Engineer: This site mixes exposed hydrophobic side chains with acidic and basic ones, so a binder must cover greasy patches without stranding a charge. It is a largely helical surface on a MarR-family DNA-binding transcriptional regulator from Actinomycetes, and our binder is a nanobody.

Target: MNTLEPTAAERAEPRWLTPKERQLWLALVEFTNGLPRAIDRQLSQDSDVSGVEYSVLAAVSEASPEGVRSSDLAAQLQWERSRVSHLLRRMEARGFIGRCAASADGRGQEISLTEDGWATIRGAAPGHVEMVRETIFDPISVDQQDQLLSAIGSIREAFNERGLW

Starting nanobody: QVQLQESGGGLVQAGGSLRLSCAASAADFSRFFMGWYRQAPGKERAAAAAAWDDDYTWAADSVKGRFTISRDNAKNTVYLQMNSLKPEDTAVYYCAASYHPLSPIKYWGQGTQVTVSS

Analyst: Every structure and binding verdict here comes from computation, not experiment. Numbering runs sequentially along each chain, rather than by an antibody scheme.

Engineer: The starting design is the current lead. Its R31, in CDR1, forms a salt bridge with target E115, rests against W118 and hydrogen-bonds to the R122 backbone. Which binds more tightly, R31I or the current lead?

Analyst: The current lead, by prediction. Isoleucine keeps only the W118 contact, suggesting that hydrophobic packing cannot replace the polar bonds.

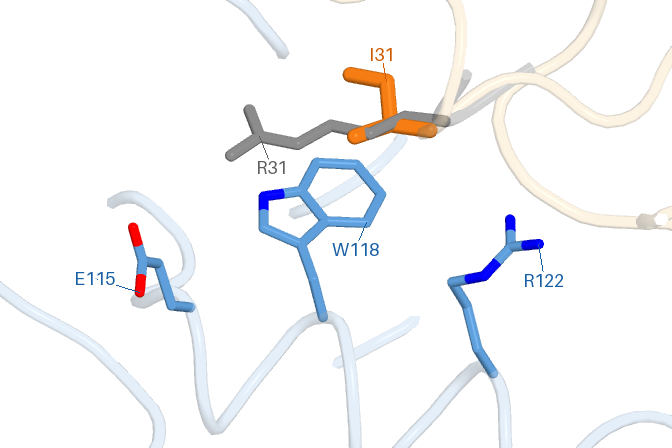
R31I beside target E115, W118 and R122, with the old side chain gray, the new one orange and target residues blue. In every panel, a dashed line is a polar contact in that particular model; the text follows the consensus of the predictions, so the two can differ.

Engineer: Would I regret ordering W52A/S103I/Y107N? Binder W52 lies against target R122 and bonds to its backbone, S103 hydrogen-bonds to target E62, and Y107 grazes target S64.

Analyst: Probably; predicted binding is far worse, and no reliable pose emerges. Losing a large ring and a hydroxyl could both hurt, but their effects can't be separated.

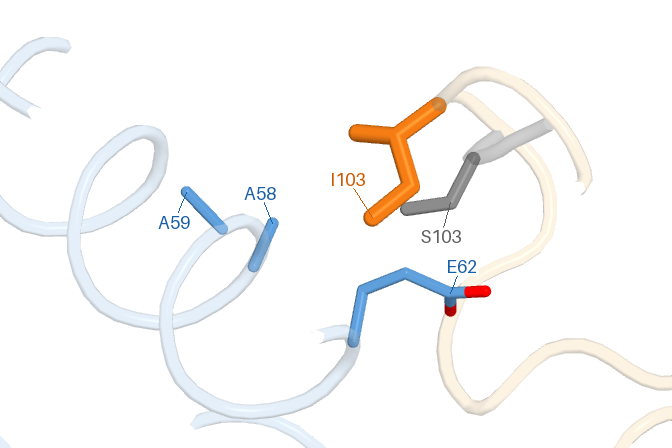
S103I near target A58, A59 and E62.

Engineer: Binder S30 just brushes target R122. Would S30R bind more weakly or more strongly?

Analyst: Probably neither; the predictions are roughly equal. Arginine adds a hydrogen bond to the R122 backbone, apparently for no net benefit, so we keep the current lead.

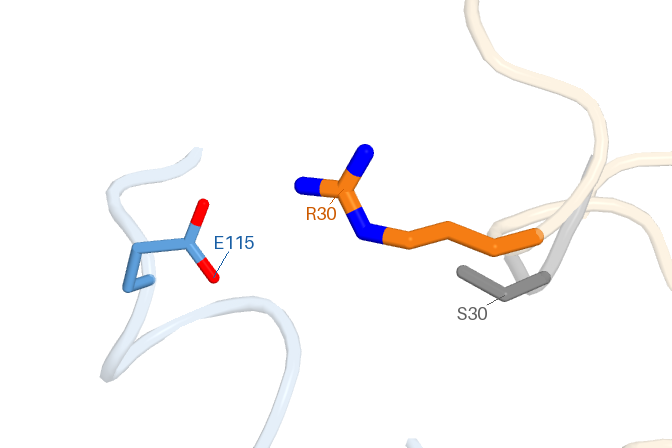
S30R with target E115.

Engineer: In CDR3, Y99 sits against target S61, S64 and W118. How does Y99W/Y107E, which also replaces the tyrosine skimming S64, compare?

Analyst: The current lead is predicted to bind far more tightly. Tryptophan adds contact with target E62, while E107 finds no steady partner. Binder H100 loses its hydrogen bond and packing with target Y54, and S103 its bond to E62, so the edits may shift the loop.

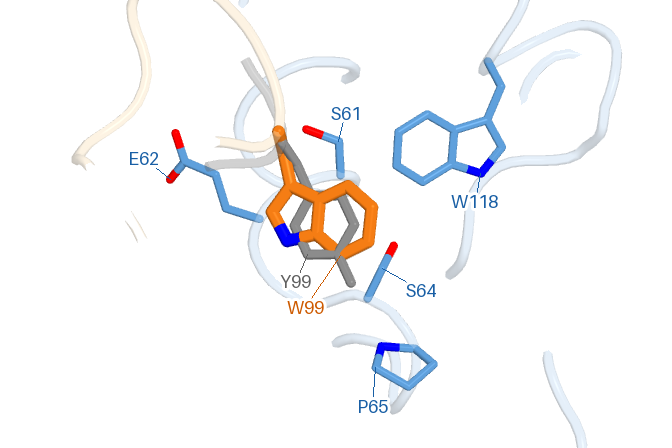
Y99W among target S61, E62, S64, P65 and W118.

Engineer: Would I regret R31F/Y99W? It replaces the arginine paired with target E115 and the tyrosine against S61, S64 and W118.

Analyst: Probably; modelled binding falls sharply, with no dependable placement. Phenylalanine cannot bond to E115, and tryptophan may crowd the loop, though neither is tested alone.

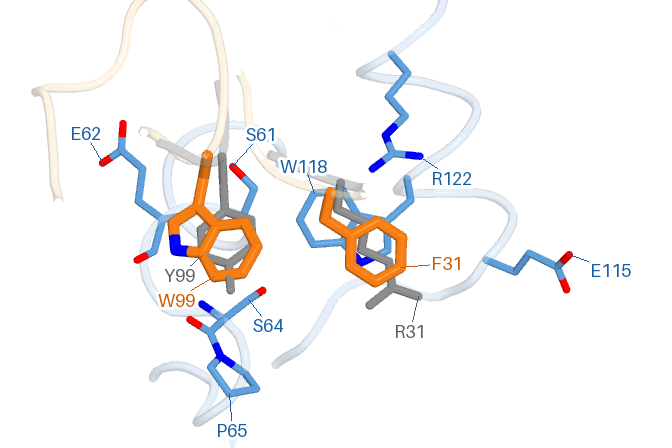
R31F/Y99W near target S61, S64, E115, W118 and R122.

Engineer: R31Y/Y99N changes those same residues, both touching target W118. Weaker or stronger?

Analyst: Much weaker, the prediction says, and the pose is unresolved. Removing a charge and an aromatic ring together plausibly loosens both loops' grip.

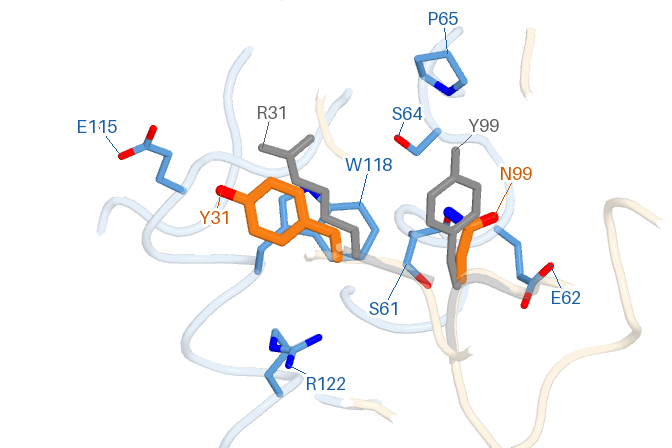
R31Y/Y99N near target S61, S64, E115, W118 and R122.

Engineer: R31K/Y107P replaces the partner of target E115 and the light contact with S64. Which binds more tightly, this or the current lead?

Analyst: The current lead is expected to. Lysine preserves arginine's contacts, but P107 makes no steady ones, and neighbouring binder K106 loses its bond to the target S64 backbone. Proline may distort the loop, though lysine could share the blame.

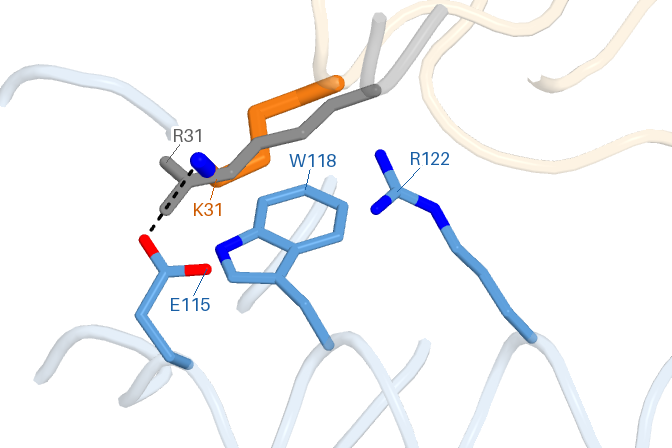
R31K beside target E115, W118 and R122.

Engineer: Would I regret R31E alone, at the residue contacting target E115, W118 and R122?

Analyst: Probably; computed binding is far worse, and no convincing complex forms. An acid facing E115 likely turns attraction into repulsion.

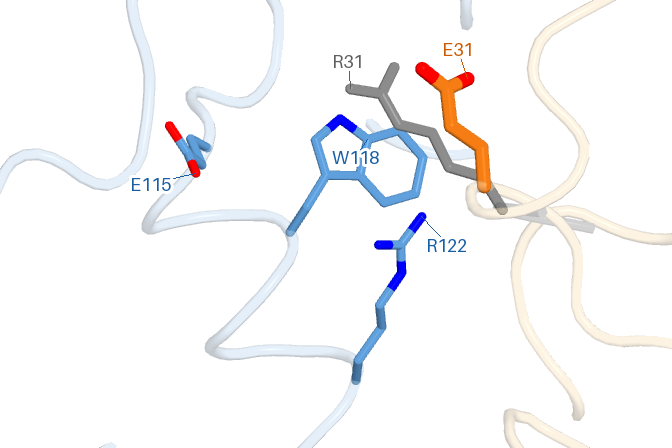
R31E beside target E115, W118 and R122.

Engineer: Binder S30 grazes target R122, and Y56 in CDR2 has no consistent contact. Is S30K/Y56L weaker or stronger?

Analyst: Stronger, by prediction, so it becomes the current lead. K30 still only brushes R122, while L56 settles against target P126. That new hydrophobic contact is a plausible reason, but the edits arrive together.

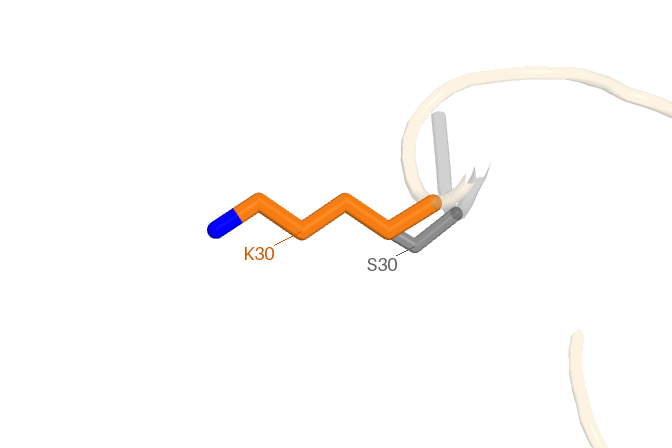
S30K, with no target residue close enough to draw.

Engineer: Now compare R31H/F32L/S98A with the current lead. Binder R31 holds target E115, W118 and R122, F32 skims R122, and S98 has no steady contact.

Analyst: The variant is predicted to bind more tightly, and all three edits carry forward. H31 hydrogen-bonds to target E115 and W118 and lies against W118; L32 and A98 make no lasting contact. Binder K30 now forms a salt bridge with E115, and D53 another with target R122. Binder W52 gains packing on target I121 but loses its R122 backbone bond, and P101 leaves target A125. Perhaps the compact histidine lets lysine take over the charge pairing, though no edit is isolated.

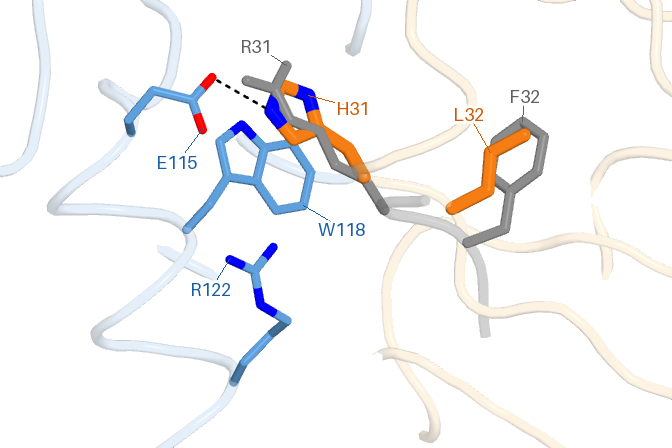
R31H/F32L near target E115, W118 and R122.

Engineer: Would I regret Y99H/L102F? Binder Y99 covers target S61, S64 and W118, and L102 touches target V129.

Analyst: Probably; predicted binding drops steeply. H99 bonds to the S61 backbone but leaves W118, while F102 spreads across target H128, V129 and V132. Binder D28 and K30 gain hydrogen bonds, yet K106 loses its bonds to the target E62 and S64 backbone, and S103 its E62 packing. The new contacts seem poor compensation.

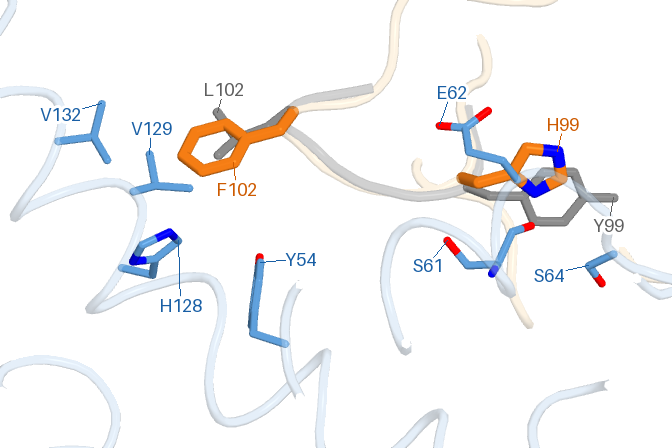
Y99H/L102F near target S61, E62, S64, H128, V129 and V132.

Engineer: And Y99I alone, replacing the ring against target S61, S64 and W118: weaker or stronger?

Analyst: Far weaker, as modelled. Isoleucine reaches only target S61 and E62, and binder D28, K30, S103 and K106 change as in the previous round. Tyrosine probably both spans this patch and positions the rest of CDR3.

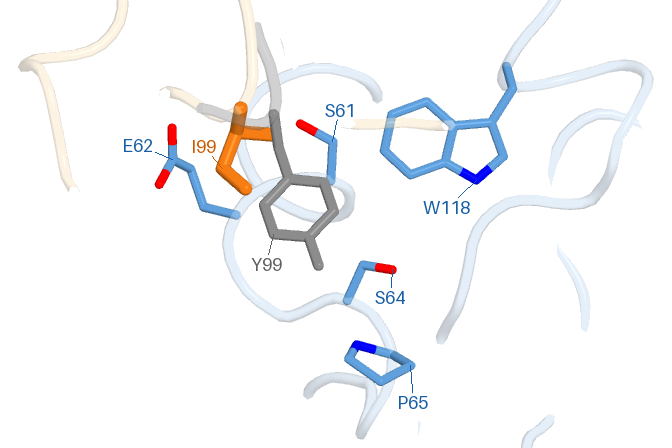
Y99I among target S61, E62, S64, P65 and W118.

Engineer: Binder L56 now rests on target R122 and P126, and Y99 on S61, S64 and W118. Which binds more tightly, L56R/Y99W or the current lead?

Analyst: The prediction favors the current lead. Both replacements keep the old contacts and add hydrogen bonds to target backbone, but binder D53 loses its salt bridge with target R122. R56 may disturb that pair by bringing another positive charge close; tryptophan may also contribute.

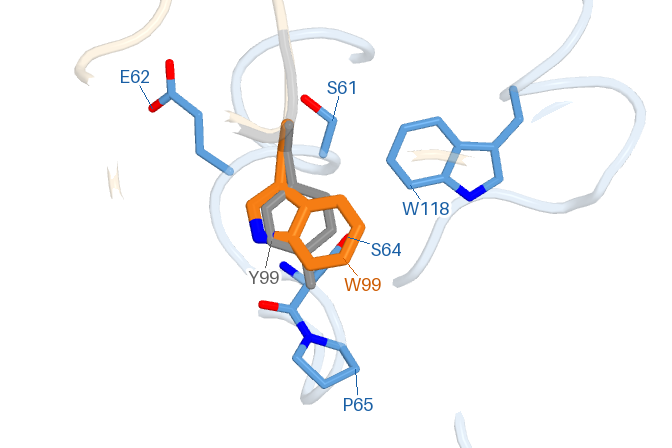
Y99W against target S61, E62, S64, P65 and W118.

Engineer: Would I regret D28Y/Y99M/L102P? Binder D28 lightly touches target S64 and P65, Y99 lies on S61, S64 and W118, and L102 meets V129.

Analyst: Probably; expected binding is far worse, without a trustworthy pose. Losing the tyrosine ring and constraining CDR3 with another proline are both suspects.

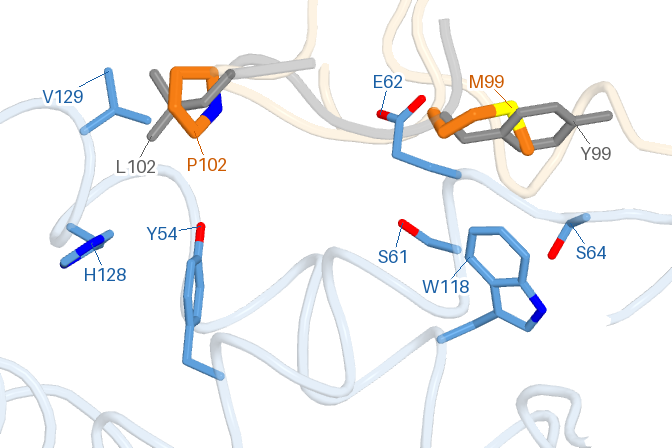
Y99M/L102P near target S61, S64, W118 and V129.

Engineer: Binder F33 makes no steady target contact. Is F33L weaker or stronger?

Analyst: Stronger, in the prediction, making it the current lead. Leucine has no steady contact either, though binder D28 now nestles against target P65. The contacts don't really explain the gain; a subtle shift in CDR1 is possible.

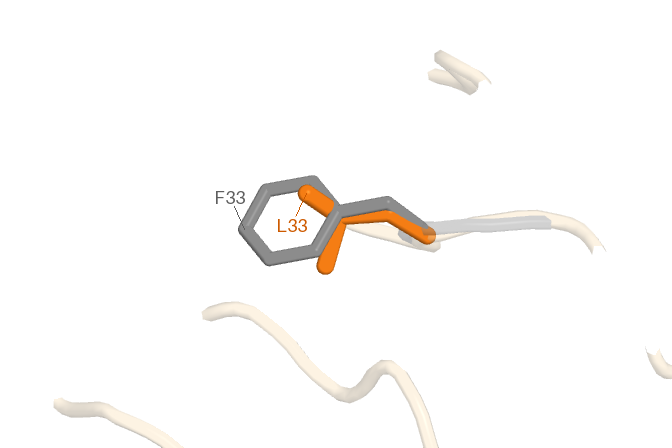
F33L, with no target residue near enough to draw.

Engineer: Which design is best overall?

Analyst: That one, carrying S30K/R31H/F32L/F33L/Y56L/S98A. It is predicted to bind far better than the start, with a confidently modelled interface.

Final nanobody: QVQLQESGGGLVQAGGSLRLSCAASAADFKHLLMGWYRQAPGKERAAAAAAWDDDLTWAADSVKGRFTISRDNAKNTVYLQMNSLKPEDTAVYYCAAAYHPLSPIKYWGQGTQVTVSS

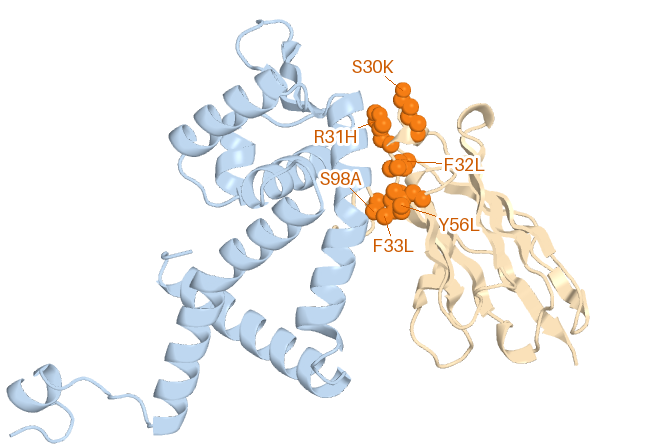
The final complex, with the target pale blue, the binder pale orange and side chains that differ from the start as orange spheres.

Engineer: What does this target want from a binder?

Analyst: The predictions favor complementary charges around aromatic packing. Target E115 suits a hydrogen-bond donor at binder position 31 and a positive charge nearby, supplied by H31 and K30. Target R122 pairs with binder D53 and is flanked by hydrophobic W52 and L56.

In CDR3, they favor tyrosine at 99, spanning target S61, S64 and W118; every variant replacing it fares worse. Binder H100 bonds to target Y54, P101 and L102 cover target V129, and polar S103 and K106 hold the region around target E62, though none of these is tested alone.

They argue against an acidic or purely hydrophobic residue at 31, and against edits that add contacts while breaking established bonds elsewhere. Positions that stay off the target still merit attention, with leucine favored over phenylalanine at 33.